The target is a bacterial DinB family protein.

Target sequence: MNELASHLKQIQRAFEGEAWHGPSLMEALDGVDCHMAKRHHVQGVHSIWEIALHTVAWKRAVTHWLESREFTVDEADNFPKPEEGDDAEWEHVLNALRVAQAELLAVVARLTNEKLYQSPPGRETVYSDYLFGIVHHDLYHAGQISLLKKAAQVEFSGGGIK

Starting nanobody, the binder, numbered sequentially rather than by an antibody scheme: QVQLVESGGGLVQAGGSLRLSCAASGSRIYIADIGWYRQAPGKQRELVAAITIGGIIEYADSVKGRFTISRDNAKNTVYLQMNSLKPGDTAVYYCNLKRWGVKGSEDYWGQGTQVTVSS

Predicted complex (target, then binder):
């Protein structure tokens, strides 16, 4: 059948909903403001802001691989840390994520079913595996964000302890 | 009001080096895609190097191995280290910042800095 159409549907569901197991990435981000996003709610765990930027980066990376573009990654920026992010900057991050998703879908829509079992030049991973991977990546981080929102709610409820 | 100020251009002999800087204000660079573009007389503006949100770096084929883009998020500044310069690198170099607002993409350009490579 049309394997590519199934990939497109799953990529869309993992991002905007409705995902089979729980909230999609954007559903998990719903209600997150800049203050919640930039705080480190759990020691040793990235903030929601850092995770959101990381998901932008990975959608961009997969898109580049699907287009057979060459690139490198500056590891210091894999989880960029906002120092003084405000609501406007947070909205720009959310919009960058929506654009990265739309660009990814456009590239995927141009693939053929025949190409799904080929690899980009210089890589072993087949295109089909990148498409599964980006679905898993969105849901993995949606789960992390959902937990961090719960942690933030506990902090808010207990903020007056004394 | 986003502003981009390029500096570091000039005249250099072939084989030499220059370092371009782009200081940004009015926007943090880590929430944006930043790129260096160049335009030679009579030619279209072309991408030279870009660094995206999350640190993905891309180079034009003509500059790979010779140019290095980097950024310093604390100084809100992007750099282009240009080594092994060739006369064909002569151009005005522009810094570009792209981010996404509610109504779509927002593109900002600097005024450009001249790089001239003599043989």
């Amino acid at each position: 059948m049309n394997e590519l159409a199934s990939h497109l549907k799953q990529i869309q569901r993992a991002f905007e909903g409705e995902a089979w197991h729980g909230p999609s990435l954007m559903e998990a981000l719903d209600g997150v403001d800049c203050h919640m996003a930039k705080r480190h709610h759990v020691q040793g765990v990235h903030s929601i802001w850092e995770i959101a930027l990381h998901t932008v980066a990975w959608k961009r990376a997969v898109t580049h691989w699907l287009e057979s573009r060459e690139f490198t990654v500056d590891e210091a920026d894999n989880f960029p840390k906002p120092e003084e992010g405000d609501d406007a900057e947070w909205e720009h991050v959310l919009n960058a994520l929506r654009v990265a998703q739309a660009e990814l879908l456009a590239v995927v829509a141009r693939l053929t079913n025949e190409k799904l079992y080929q690899s980009p030049p210089g890589r072993e991973t087949v295109y089909s595996d990148y498409l599964f991977g980006i679905v898993h990546h969105d849901l993995y981080h949606a789960g992390q964000i959902s937990l961090l929102k719960k942690a933030a709610q506990v902090e808010f409820s207990g903020g007056g302890i004394k | 009001q986003v502003q981009l100020v390029e500096s570091g251009g000039g005249l250099v002999q072939a084989g030499g080096s220059l370092r371009l800087s782009c200081a940004a204000s009015g926007s943090r660079i880590y929430i944006a895609d930043i790129g260096w573009y160049r335009q030679a007389p009579g030619k279209q503006r072309e991408l030279v190097a870009a660094i995206t949100i999350g640190g993905i770096i891309e180079y034009a084929d003509s500059v790979k191995g010779r140019f290095t883009i980097s950024r310093d998020n604390a100084k809100n500044t992007v750099y282009l280290q240009m080594n092994s310069l060739k006369p064909g690198d002569t151009a005005v170099y522009y810094c570009n910042l792209k981010r996404w607002g509610v109504k779509g993409s927002e593109d900002y350009w600097g005024q450009g800095t001249q790089v001239t490579v003599s043989s």

Every structure and every statement about binding here comes from computation, not measurement.

The first variant carries p.Ile56Leu in the binder's CDR2, and the change is predicted to be harmless. Leucine lies against the target's Arg60, Ala61 and Phe71, just as isoleucine does. The two side chains share their size and hydrophobicity, and this patch appears indifferent to where they branch. With nothing gained, the starting design remains the baseline.

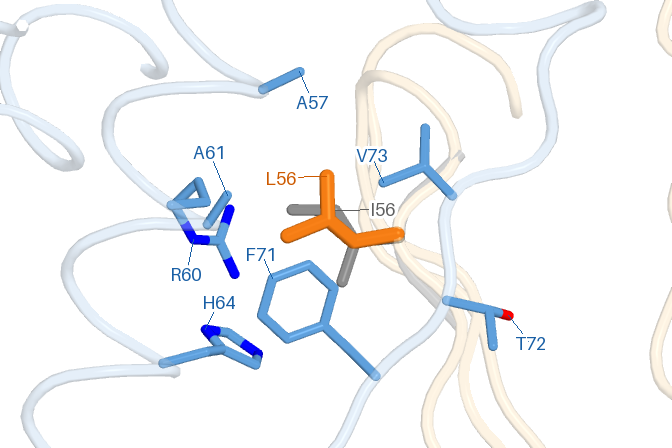
The p.Ile56Leu change near target Arg60, Ala61 and Phe71, with the old side chain gray, the new one orange and target residues blue. Throughout, dashed lines are the polar contacts of just the one model drawn; the description keeps to bonds found in a majority of the models.

With p.Trp100Asn in CDR3, predicted affinity decreases. Tryptophan covers Asn95, Ala96 and Val99 on a target helix. Asparagine keeps the backbone hydrogen bonds to target His92 and Asn95 but no longer reaches Ala96, and binder Ile31 loses contact with target Val93. A small polar side chain is probably a poor cover for this partly nonpolar surface. Trp100 stays.

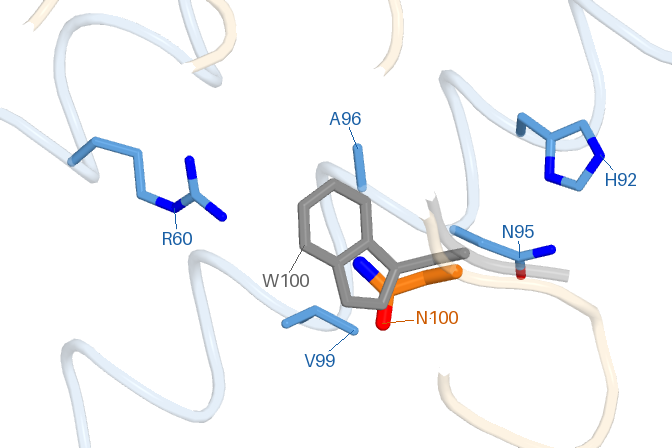
The p.Trp100Asn change beside target His92, Asn95, Ala96 and Val99.

Further along CDR3, p.Glu106Ala is predicted to be harmful. The glutamate only grazes target His92, and alanine has no lasting contact with the target. Elsewhere, binder Tyr30 gains contact with target Glu89, while binder Ile31 leaves target Val93 and binder Asn73 loses its hydrogen bond to target Asp77. The direct contact seems too slight to explain the result, so the effect may be indirect. The change is dropped.

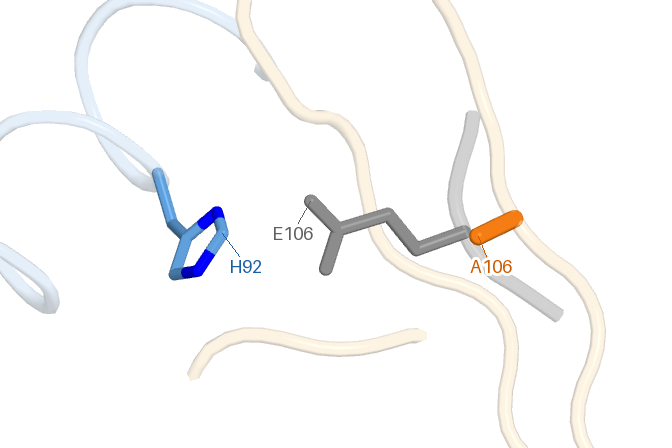
The p.Glu106Ala change with target His92.

Reversing a CDR3 charge through p.Arg99Glu increases predicted affinity. Arginine rests against target His92, whereas glutamate only brushes it, so the local contact does not explain the gain. The new contacts form in CDR1: binder Arg28 and Tyr30 both meet target Glu83, and Tyr30 hydrogen-bonds to its backbone. These may outweigh the loss of the bond between binder Asn73 and target Asp77. This variant becomes the baseline.

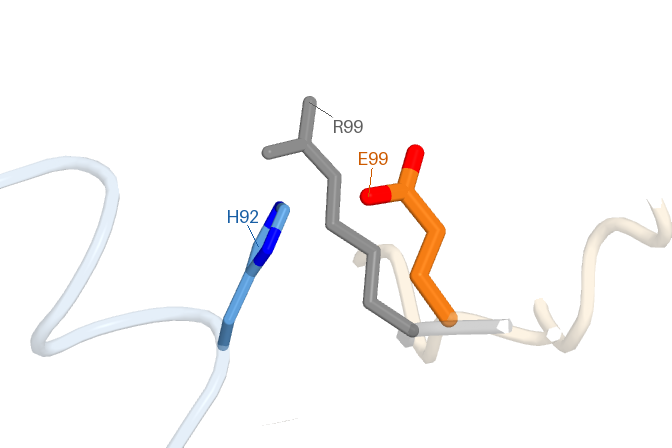
The p.Arg99Glu change with target His92.

In CDR2, p.Thr52Leu is predicted to be helpful. Threonine makes marginal contact with target Arg60, and the longer leucine lightly touches both Arg60 and His64. Nearby, the backbone of binder Gly54 gains a hydrogen bond to target Asn78, and binder Ile56 meets target Ala57. Leucine may help by settling the loop against the target more than through contacts of its own. Leu52 joins Glu99 in the baseline.

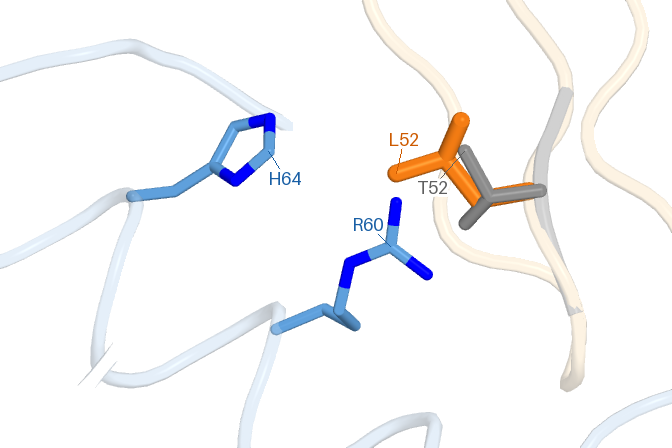
The p.Thr52Leu change near target Arg60 and His64.

Predicted affinity decreases when p.Gly55Leu adds a side chain in the same loop. Glycine forms a backbone-to-backbone hydrogen bond with target Asp74. Leucine preserves it and adds contacts with target Ala57, Trp58, Val73 and Asp77. However, binder Gly54 loses its bond to target Asn78, and binder Tyr30 parts from target Lys81. Glycine can adopt backbone angles that strain other residues, and the loop may need that freedom or simply the space. The extra contacts do not compensate, and Gly55 stays.

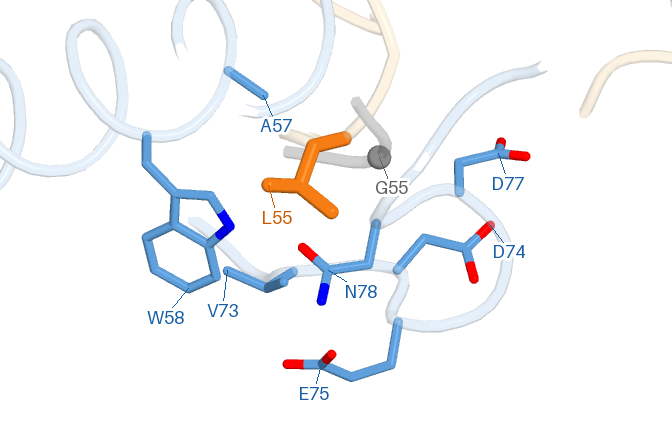
The p.Gly55Leu change among target Ala57, Trp58, Val73, Asp74, Asp77 and Asn78.

Together, p.Gly55Tyr and p.Gly101Pro are predicted to be very harmful. Tyrosine keeps the backbone bond to target Asp74 and leans against Asp74 and Asp77, but binder Gly54 again loses its bond to target Asn78. In CDR3, proline gives up the backbone hydrogen bond that glycine makes to target Asn95 and only skims His92 and Asn95. Proline has no amide hydrogen to donate and restricts the backbone. Either change could contribute, and neither is kept.

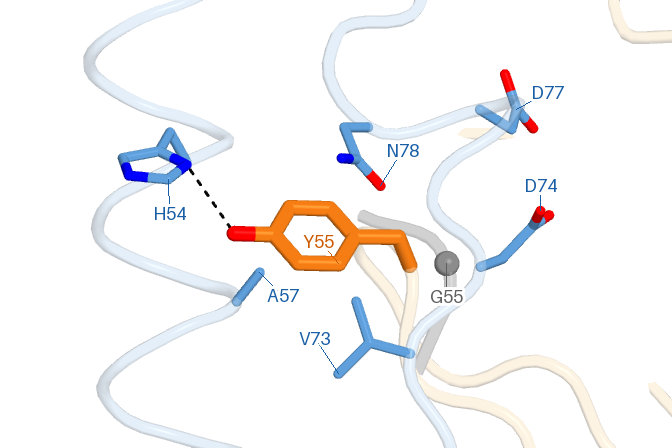
The p.Gly55Tyr change near target Asp74, Asp77 and Asn78.

Pairing p.Gly55Asp with p.Glu58Val in CDR2 sharply decreases predicted affinity. The variant cannot be placed reliably on the target, so only the old contacts offer clues. Aspartate would bring a negative charge close to target Asp74 and Asp77. Valine could make neither the salt bridge to target Arg69 nor the hydrogen bond to target His64 that Glu58 provides. Both explanations are plausible, but this variant cannot separate them. The baseline stands.

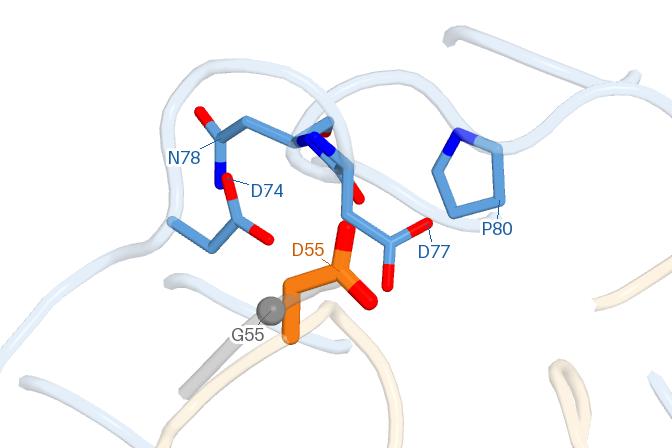
The p.Gly55Asp change near target Asp74, Asp77 and Asn78, with the variant laid onto the earlier design's pose.

In CDR1, p.Tyr30Met is predicted to be very harmful. Tyrosine spans target Leu53, Lys81, Pro82, Glu83 and Glu89 and hydrogen-bonds to Glu89. Methionine reaches only Pro80 and Lys81. Binder Arg28 gains a salt bridge to target Glu89, but binder Gly54 loses its bond to target Asn78. The site seems to favor a broad ring with a polar tip, which a flexible nonpolar chain cannot imitate. Tyr30 is retained.

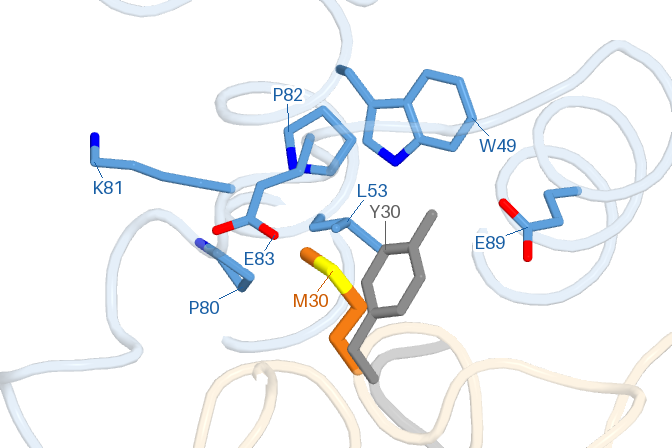
The p.Tyr30Met change among target Leu53, Pro80, Lys81, Pro82, Glu83 and Glu89.

The combination of p.Arg28Lys in CDR1 and p.Trp100Phe in CDR3 increases predicted affinity. Lysine preserves the salt bridge to target Glu83 and the contact with Glu89. Phenylalanine covers target Asn95, Ala96 and Val99 as tryptophan does, although the backbone bond to Asn95 at this position disappears. Binder Leu52 now sits against target Arg60, and binder Glu99 against target His92. Both changes conserve the side chain's character and may refine the fit, but neither can be credited alone. Both enter the baseline.

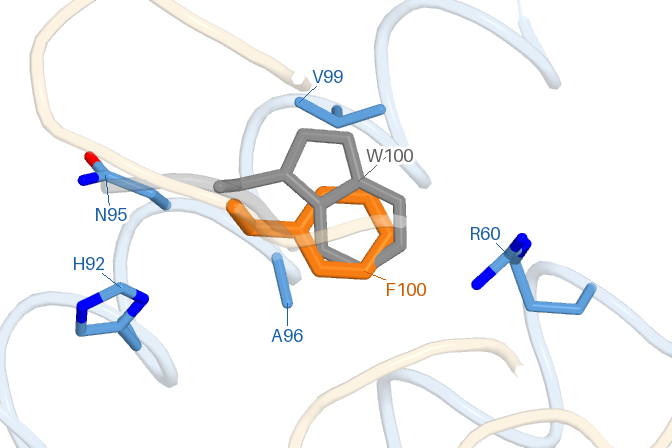
The p.Trp100Phe change beside target Asn95, Ala96 and Val99.

Predicted affinity is essentially unchanged by p.Ile56Leu together with p.Val102Pro. Isoleucine contacts target Ala57 and Phe71 in this baseline, and leucine extends the patch to Arg60, Ala61 and Val73. In CDR3, valine grazes target Glu91 and Asn95, and proline only Asn95, while binder Gly101 loses its backbone bond to Asn95. The two changes may each be neutral, or their effects may cancel. Neither is carried forward.

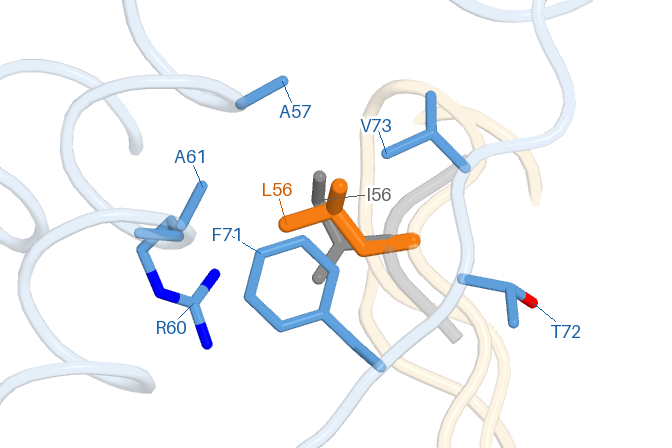
The p.Ile56Leu change among target Ala57, Arg60, Ala61, Phe71 and Val73.

The CDR1 change p.Ile31Ser decreases predicted affinity. Isoleucine fits against target Leu53, Glu89 and His92, whereas serine retains only Glu89. Its neighbors also suffer: binder Lys28 loses its salt bridge to target Glu83, and binder Tyr30 leaves target Leu53 and Lys81. New contacts from binder Ile53 and Ile56 do not make up for this. Hydrophobic bulk at position 31 probably helps hold CDR1 in place, and Ile31 stays.

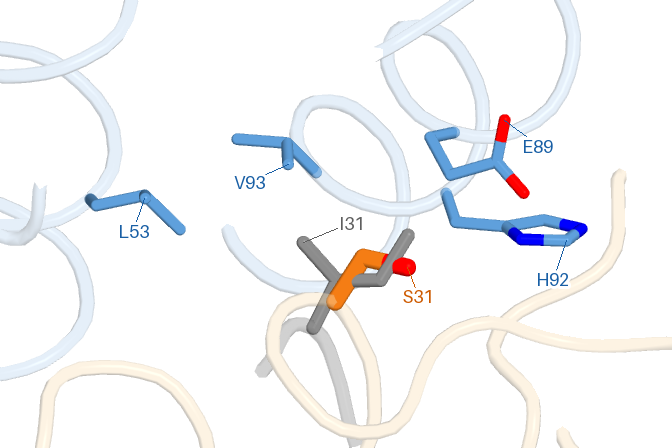
The p.Ile31Ser change near target Leu53, Glu89 and His92.

When p.Ile31Ser is joined by p.Gly101Gln, predicted affinity decreases greatly. Serine again touches only target Glu89, with the same losses at binder Lys28 and Tyr30. Glutamine keeps glycine's backbone bond to target Asn95. The larger decline suggests that glutamine adds a cost, at least alongside Ser31, although its contacts do not show why. The baseline is unchanged.

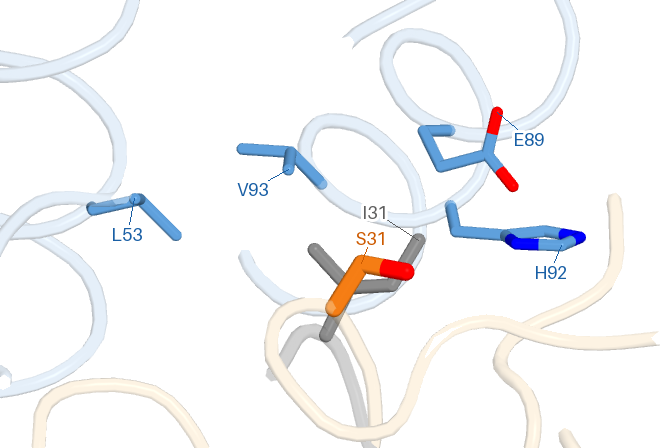
The p.Ile31Ser change of the paired variant, with target Leu53, Glu89, His92 and Val93.

On its own, p.Gly101Asp is predicted to be harmless. Aspartate maintains the backbone hydrogen bond to target Asn95 and adds no new contact. Position 101 therefore seems able to accept a side chain, so the earlier results with proline and glutamine do not establish a need for glycine. Without a predicted gain, the baseline keeps Gly101.

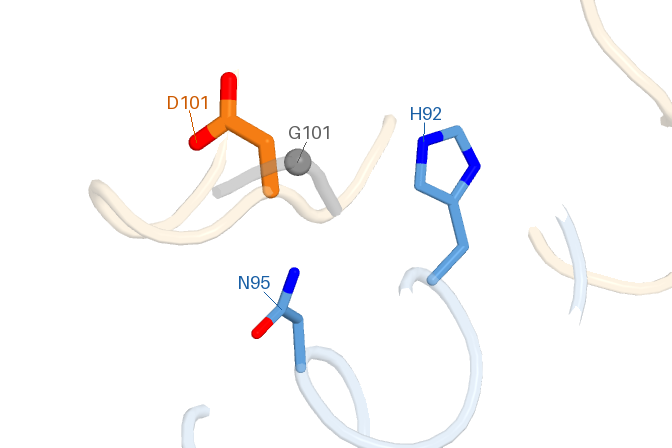
The p.Gly101Asp change near target His92 and Asn95.

The variant with p.Gly55Asn and p.Glu99Val is predicted to be harmful. Asparagine keeps the backbone bond to target Asp74 and adds hydrogen bonds to Asp77, including its backbone. Valine makes only faint contact with target His92, where glutamate rests more firmly. Meanwhile, binder Tyr30, Leu52 and Ile53 lose their contacts with target Lys81, Arg60 and Leu53, respectively. The result fits a preference for glycine at position 55, but valine may share the responsibility. Neither change is adopted.

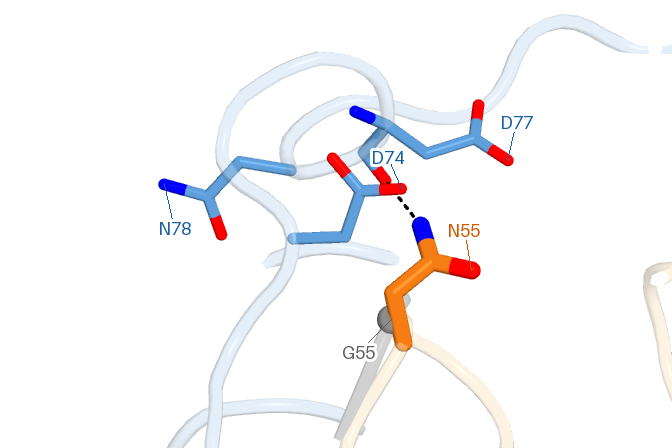
The p.Gly55Asn change near target Asp74, Asp77 and Asn78.

The best design overall carries p.Arg28Lys, p.Thr52Leu, p.Arg99Glu and p.Trp100Phe. Its predicted affinity is much higher than that of the starting nanobody, and its interface is modelled with confidence.

Final sequence: QVQLVESGGGLVQAGGSLRLSCAASGSKIYIADIGWYRQAPGKQRELVAAILIGGIIEYADSVKGRFTISRDNAKNTVYLQMNSLKPGDTAVYYCNLKEFGVKGSEDYWGQGTQVTVSS

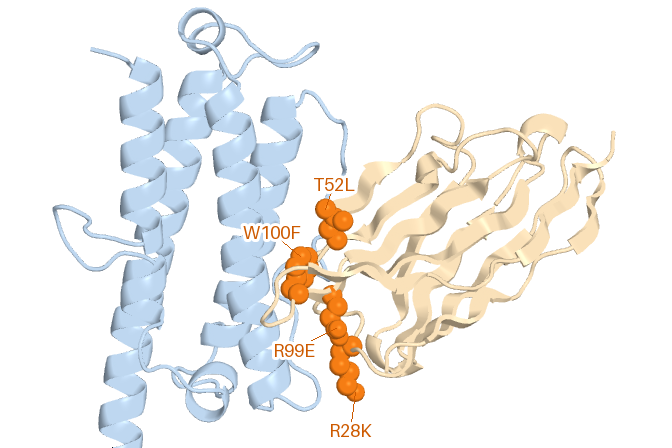
The final complex, with the target pale blue, the binder pale orange and the side chains that differ from the start as orange spheres.

Against this target, the predictions favor a CDR1 with tyrosine at position 30, spanning target Leu53, the Lys81 to Glu83 loop and Glu89. They also favor hydrophobic bulk at position 31, against target Leu53 and His92. Lys28 supplies a positive charge opposite target Glu83. In CDR3, an aromatic ring at position 100 suits target Asn95, Ala96 and Val99, and glutamate is preferred to arginine at position 99. Glu106 is worth keeping despite its slight contact.

In CDR2, the predictions favor leucine at position 52 beside target Arg60, glycine at 55, and either isoleucine or leucine at 56 against target Phe71. The backbones of binder Gly54, Gly55 and Ile57 bond to target Asn78, Asp74 and Thr72, respectively. Salt bridges join binder Asp33, Glu58, Lys64 and Arg71 to target Arg60, Arg69, Glu70 and Asp77 in that order, although none is tested in isolation.

The predictions argue against small polar residues at binder positions 31 and 100 and against methionine at 30. They also discourage a side chain at 55, where every replacement tried, alone or paired, lowers predicted affinity even when it adds contacts.